User: The target is a bacterial antitoxin, and its site is a mostly helical surface. The binder is a 75-residue minibinder.

Target sequence: MSDKLPMILSTLEDIIFSLELIAKRFESIHSSDDFLADENGLEKLDSISMRLVAVGEGFKNIDKLTDKKLLIQYPSIDWKGVKGIRDILSHHYFDLDAETIFSICDNYLNELLLVAKQINKNFAHEYEDNTQ

Starting binder: SDEEKEKLKAELREIIAELFPQLKARHAQRRAIEAGGGDTPDGKERLREVNAEISALRKEFAHYILKLAAVLIDD

The two are predicted to dock like this:
């Protein structure tokens, strides 16, 4: 466990960075129509989609590194759903993907970011206490 | 079981497929109200109603999207 602690912390920090970037890019998006309105909107749809997929992959790595014992401590989040975001995107039907991404961001992004920060804070404290 | 998972996937996809056109219809309704006099008292009330409907549908859509994602990751 101790030799994995820096990797876990690094992965959590990367996840938080990606979630914060998603939140910043989402600030100007007020409906799924905004994603499809012009090239700038489409660029945001692509960027947010890729970052959400990367977040899901990051949490898969956290489960692997922690033997699935960390994320289960935070049951308010549907971790299977978050890790499965890649598998629900069509990549062919931009209006469906735009609604999918908007609805996820609008309903779940803020809580996921808060919980990710809480995990990082709690885990970093445990890492400092268990340095040997 | 595998059979139960495939039934659940199909059910979730059907629910999502029924919700998406409703969301599209409400987005179109909102655009029409905005174009046709959204600044009037009647227009503002209609916008509040349609926005509430969109919000409710979006929550439902997001819920089933994540449920489908959760089933798909088990594969």
């Amino acid at each position: 466990m101790s030799d994995k602690l820096p990797m876990i912390l690094s992965t959590l920090e990367d996840i938080i960075f990606s979630l914060e970037l998603i939140a910043k890019r989402f600030e100007s998006i007020h409906s799924s129509d905004d994603f499809l309105a012009d090239e700038n909107g489409l660029e945001k749809l692509d960027s947010i989609s890729m970052r959400l997929v990367a977040v899901g992959e990051g949490f898969k790595n956290i489960d692997k590194l922690t033997d699935k014992k960390l994320l289960i401590q935070y049951p308010s989040i549907d971790w299977k759903g978050v890790k499965g975001i890649r598998d629900i995107l069509s990549h062919h039907y931009f209006d469906l993907d735009a609604e999918t991404i908007f609805s996820i961001c609008d309903n779940y992004l803020n809580e996921l970011l808060l919980v990710a920060k809480q995990i990082n804070k709690n885990f970093a404290h445990e890492y400092e206490d268990n340095t040997q | 079981s595998d059979e139960e998972k495939e039934k659940l996937k199909a059910e979730l996809r059907e629910i999502i497929a029924e919700l998406f056109p409703q969301l599209k219809a409400r987005h179109a309704q909102r655009r029409a109200i905005e174009a046709g006099g959204g600044d009037t008292p009647d227009g503002k009330e209609r916008l509040r109603e349609v926005n509430a409907e969109i919000s409710a549908l979006r929550k439902e859509f997001a819920h089933y999207i994540l449920k489908l994602a959760a089933v798909l990751i088990d594969d």

How do they meet?

Expert: All structures and binding changes here come from computational prediction, with nothing measured experimentally. Binder helix 1 faces the target's S31, S32 and acidic D33, D95 and E99. Helix 2 runs across the target's L96, I88, I104 and Y108, over G81 and G84, and ends near K80. Each step alters the baseline, meaning the best binder so far.

User: What happens with A69->F and I73->D?

Expert: This is expected to reduce affinity sharply, so the baseline stays. Binder A69 lies against target G81, G84 and I88, and I73 against target K60, K80, K83 and G84. The variant cannot be placed reliably on the target. A phenyl ring may not fit where the helices approach so closely, though neither substitution is tested alone.

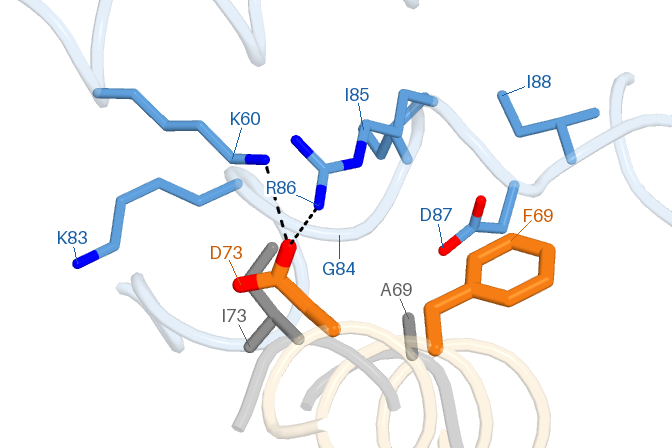
A69->F and I73->D near target K83, G84 and I88, with old side chains gray, new ones orange and target residues blue. Throughout, dashed lines are the polar contacts of just the one model drawn; the description keeps to bonds found in a majority of the models.

User: And H27->K with R58->M?

Expert: The pair is expected to reduce affinity and is dropped. Binder K27 keeps the hydrogen bond to target S32 and trades the one to E99 for a salt bridge. M58 still touches target F102 but loses S103 and the salt bridge to D106. Either change could be responsible.

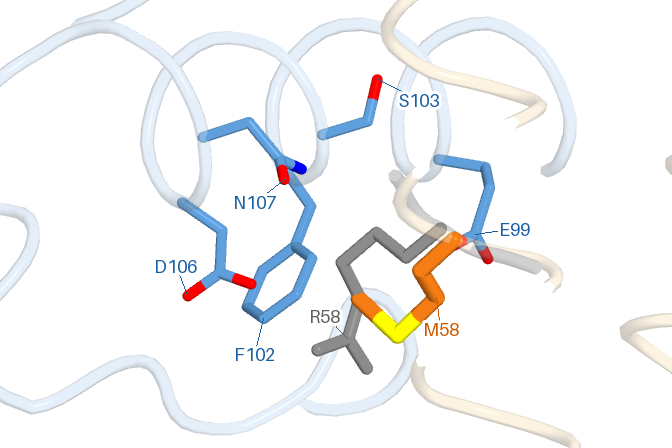
R58->M beside target F102, S103 and D106.

User: What about R30->S and I65->Y?

Expert: A large reduction in affinity is expected, and neither is kept. In the baseline, R30 hydrogen-bonds to target S31, while I65 nestles among target I88, T100 and I104. Serine may be too short and tyrosine too bulky, but the new complex is too uncertain to tell.

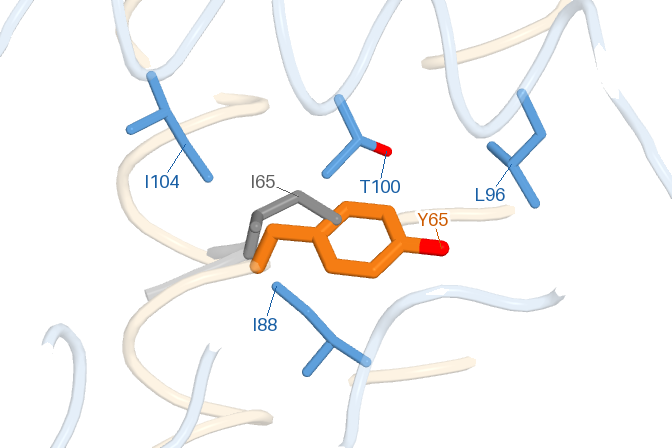
I65->Y among target I88, T100 and I104.

User: What do R31->E and A69->G do?

Expert: They are expected to reduce affinity, so both are discarded. Binder R31 forms a salt bridge with target D33, whereas glutamate puts two negative charges side by side. Glycine removes the methyl group of binder A69 and only grazes target G81, G84 and I88. Repulsion and looser packing could both contribute.

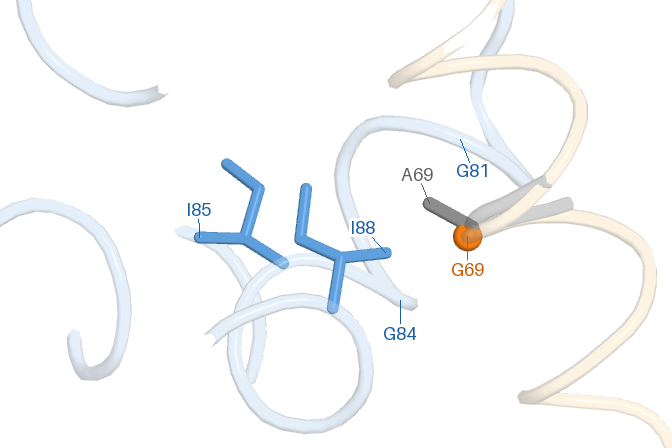
A69->G opposite target G81, G84 and I88.

User: How do R58->Y and A70->H fare?

Expert: They are expected to reduce affinity greatly, leaving the baseline unchanged. Tyrosine lacks the charge that pairs binder R58 with target D106, and histidine adds bulk where A70 meets target K80. No dependable binding arrangement emerges to show which matters.

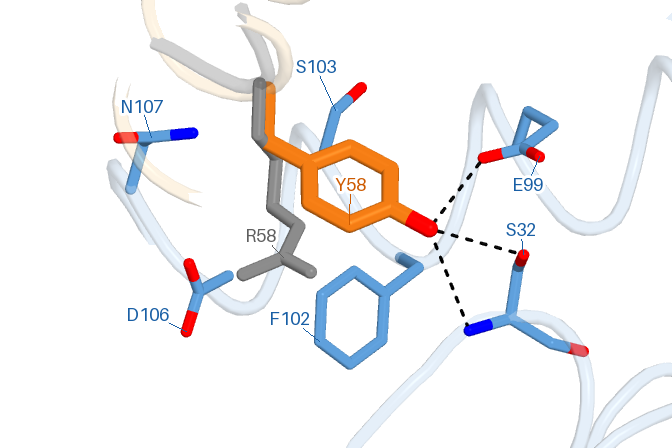
R58->Y near target F102, S103 and D106.

User: And R58->F together with F61->R?

Expert: Expected affinity falls steeply, and the starting binder remains the baseline. Its F61 rests on target L96, E99, T100 and S103. Arginine would put a charge into that packed spot, while phenylalanine at binder position 58 cannot form a salt bridge with target D106. These are only possible causes, since the variant's position on the target is unresolved.

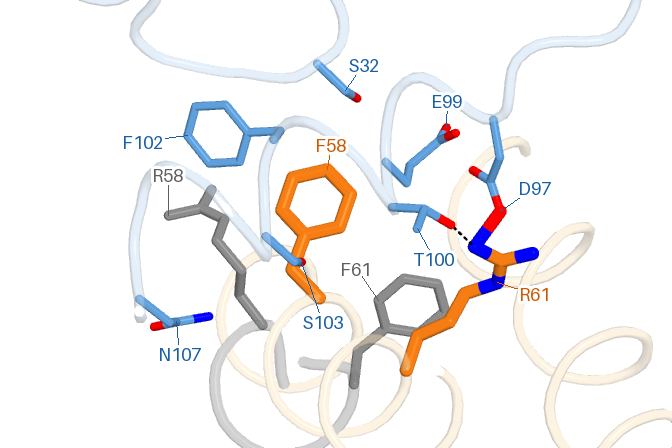
R58->F and F61->R facing target E99, T100, F102 and S103.

User: What comes of L66->M and I73->D?

Expert: This step is expected to enhance affinity, and both substitutions enter the baseline. Binder M66 retains leucine's contacts with target G81 and Y108 and also reaches V82, perhaps because its unbranched chain is more flexible. D73 gives up target K60 and G84 but forms a salt bridge with K80. The gain cannot be divided between them, but aspartate's acceptance here points to A69->F as the likelier problem in the first step.

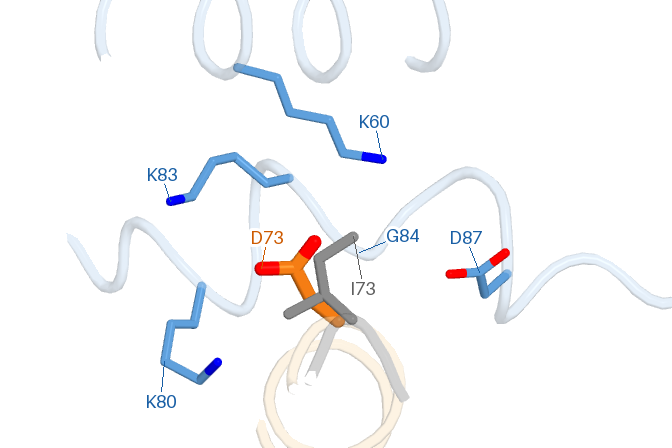
I73->D near target K60, K80, K83 and G84.

User: What if that baseline receives H27->N and R58->Q?

Expert: Enhanced affinity is expected, so both are carried forward. Binder N27 loses histidine's hydrogen bonds to target S32 and E99. Q58 keeps only target F102, letting go of S103 and D106. Binder L72 picks up target I88, but overall the contacts do not explain the improvement.

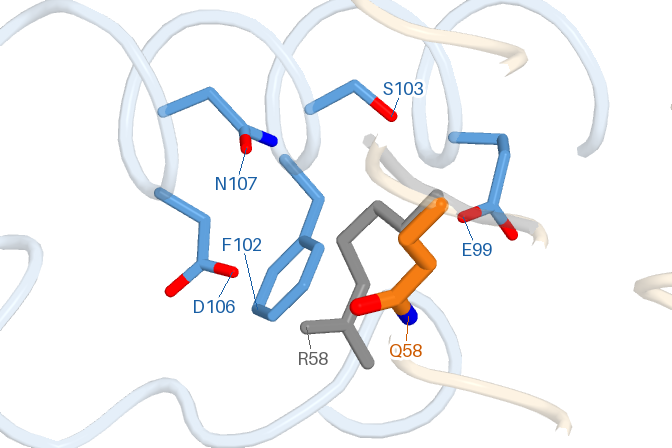
R58->Q beside target F102, S103 and D106.

User: How about M66->L and L72->K?

Expert: The combination is expected to reduce affinity and is set aside. Binder L66 still meets target G81 and Y108, and adds D78. L72 lies against target D87 and I88, but lysine finds no lasting partner there. Binder D73 and D74 also lose their salt bridges to target K80, suggesting that the end of helix 2 sits less securely.

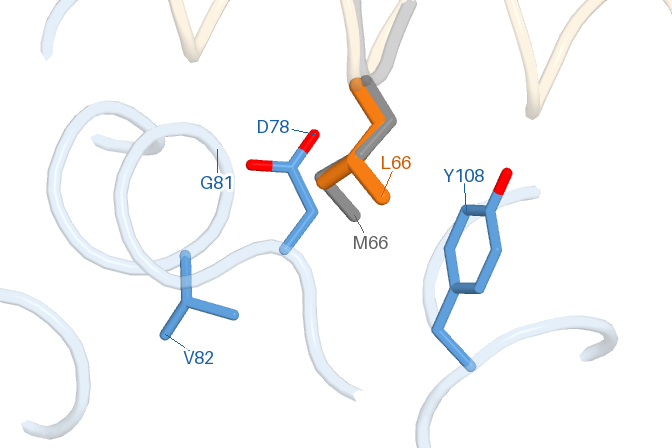
M66->L near target D78, G81, V82 and Y108.

User: And F20->H with L72->M?

Expert: Affinity is expected to stay about the same, and the baseline is retained. Like phenylalanine, binder H20 touches target D95, L96 and E99, and it adds a hydrogen bond to the D95 backbone. M72 preserves the contacts with target D87 and I88, while binder D74 loses its salt bridge to target K80. The replacements may be near equivalents, or their effects may cancel.

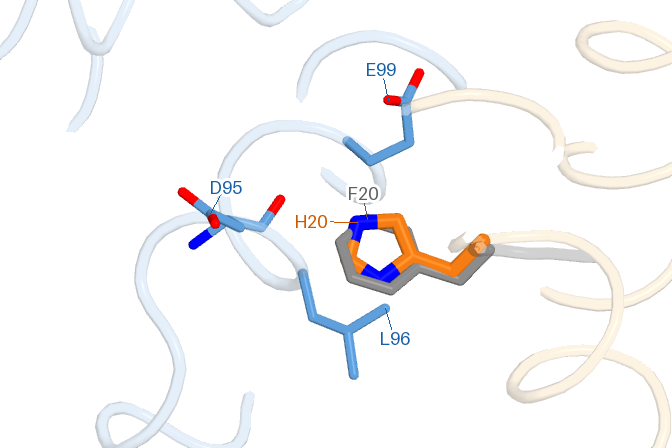
F20->H against target D95, L96 and E99.

User: What follows from N27->H and D73->A?

Expert: Together they are expected to enhance affinity, giving a new baseline. Where asparagine hardly reaches the target, binder H27 again hydrogen-bonds to target S32 and E99 and touches D33. A73 gives up the salt bridge to target K80 and makes only faint contact. The restored hydrogen bonds are a plausible cause, which would suggest that the earlier step with H27->N owes more to R58->Q, but no variant isolates these effects.

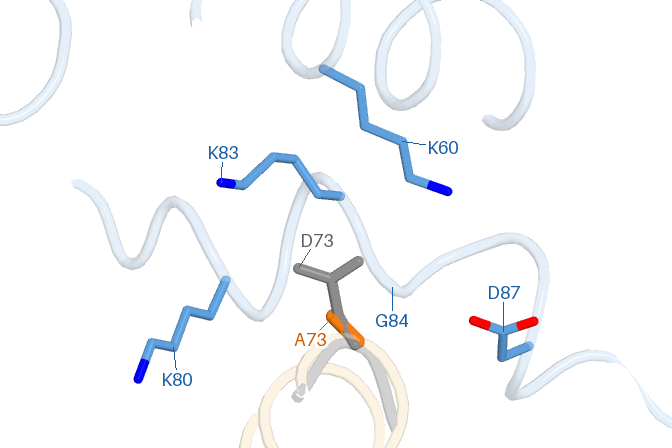
D73->A near target K80, K83, G84 and D87.

User: What about R30->E and Q58->M?

Expert: This pair is expected to reduce affinity substantially and is not adopted. In the baseline, R30 hydrogen-bonds to target S31 and forms a salt bridge with D33. Glutamate holds neither contact and may be repelled by the aspartate. Binder M58 adds target E99 and S103 to the contact with F102, so touching more residues does not ensure a better prediction.

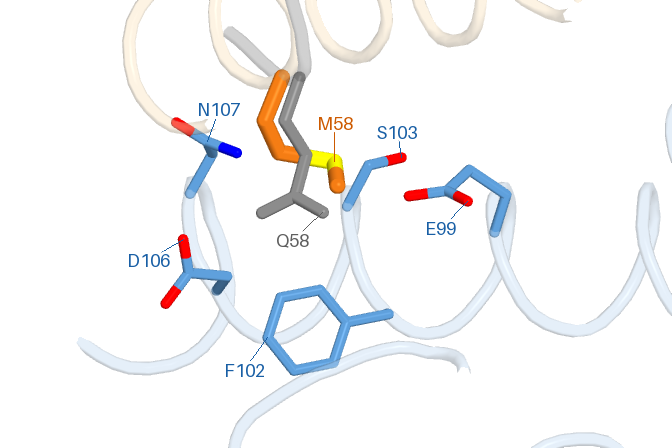
Q58->M beside target E99, F102 and S103.

User: How do A62->S and M66->L turn out?

Expert: Much lower affinity is expected, so the baseline stands. Binder S62 keeps alanine's contacts with target S103, N107 and Y108 and adds a hydrogen bond to N107. L66 exchanges target V82 for D78, and binder I65 loses target I104. Burying a hydroxyl may cost more than the new bond returns, though the loss of methionine could matter too.

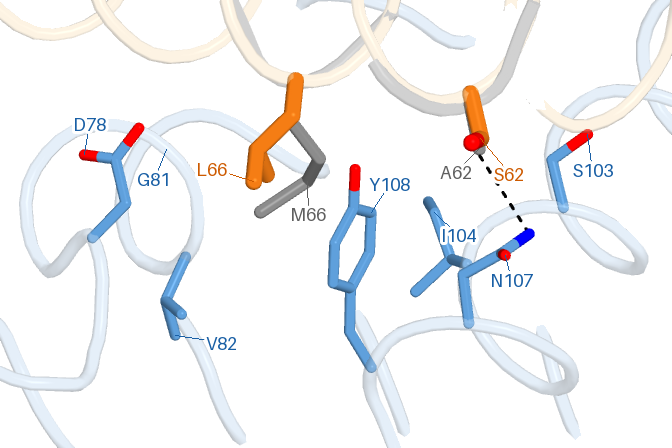
A62->S and M66->L facing target D78, V82, N107 and Y108.

User: And A69->M with A70->L?

Expert: These are expected to reduce affinity severely, and both are dropped. Binder M69 leaves target G84 and reaches I85 and I104, while L70 adds target D78 and G81 to K80. Meanwhile binder A62 loses its packing against target S103, N107 and Y108. The larger side chains may prop helix 2 away from its close fit.

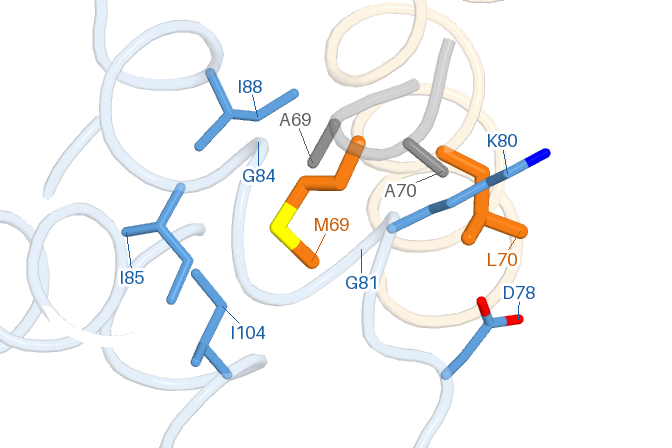
A69->M and A70->L near target D78, K80, G81, I85 and I104.

User: What is the effect of R30->K and A62->I?

Expert: A large drop in affinity is expected, and neither stays. Despite its positive charge, binder K30 does not sustain arginine's contacts with target S31 and D33, so arginine's reach and hydrogen-bonding geometry may matter. I62 gains target I104 but loses N107 and the backbone hydrogen bond to Y108. Binder F61, I65 and M66 also lose some packing, as though isoleucine crowds the interface.

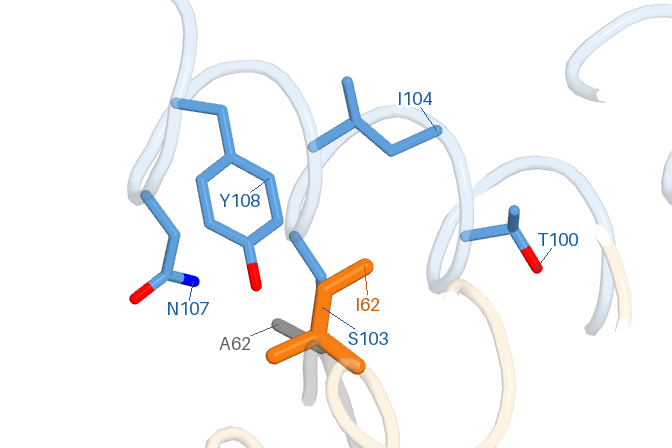
A62->I among target S103, I104, N107 and Y108.

User: What about F20->H and A69->L?

Expert: The step is expected to reduce affinity strongly, so the baseline is unchanged. Binder H20 again keeps the ring's contacts and bonds to the target D95 backbone. L69 adds target I85 and I104, but binder M66 slips from target V82 toward D78. Since F20->H appears earlier in a neutral pair, excess bulk at position 69 is the likelier cause.

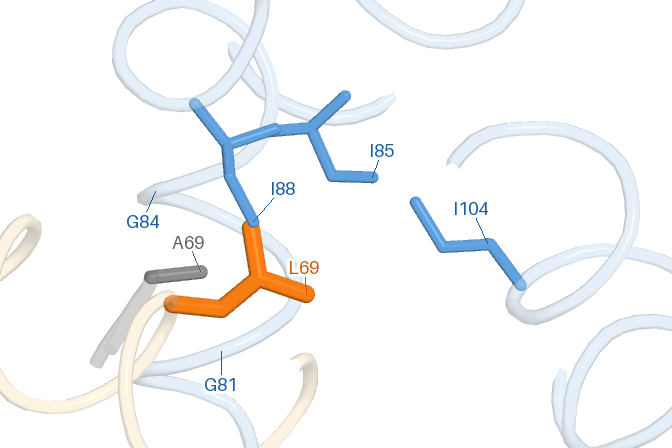
A69->L opposite target G81, G84, I85, I88 and I104.

User: And F20->I with L23->P?

Expert: Affinity is expected to be greatly reduced, and the pair is discarded. Binder I20 touches only target L96, losing D95 and E99. P23 still meets target E99, but binder H27 loses its hold on target S32, D33 and E99. Proline cannot donate a backbone hydrogen bond and may distort helix 1.

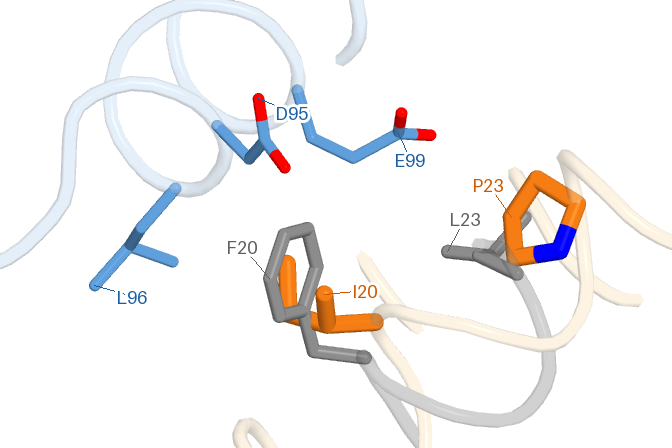
F20->I and L23->P beside target D95, L96 and E99.

User: Which binder is best overall?

Expert: It is the baseline reached with N27->H and D73->A. It differs from the start by R58->Q, L66->M and I73->A, which together are expected to enhance affinity greatly, and its interface is predicted with confidence.

Final binder: SDEEKEKLKAELREIIAELFPQLKARHAQRRAIEAGGGDTPDGKERLREVNAEISALQKEFAHYIMKLAAVLADD

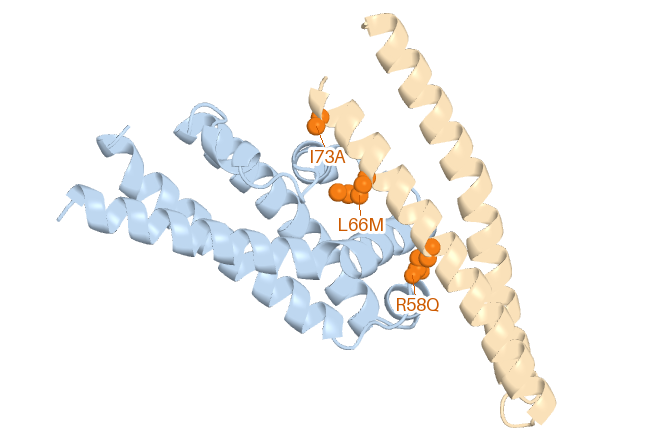
The final complex, with the target pale blue, the binder pale orange and the side chains that differ from the start as orange spheres.

User: What does this target want from a binder?

Expert: The predictions favor a closely seated helix 2, although paired substitutions make each position's preference an inference. Binder F61, I65, M66, L68 and L72 supply nonpolar packing, with methionine able to reach target V82. Alanine suits binder positions 62 and 69, where the target comes close. Glutamine is favored at 58, beside target F102, and 73 can be small.

On helix 1, the predictions favor a ring at 20 against target D95, L96 and E99, histidine at 27 for target S32 and E99, and arginines at 30 and 31 for target D33. They argue against bulk at binder positions 62, 65 and 69, glycine at 69, charge at 61 or 72, acidic side chains near target D33, and proline within helix 1.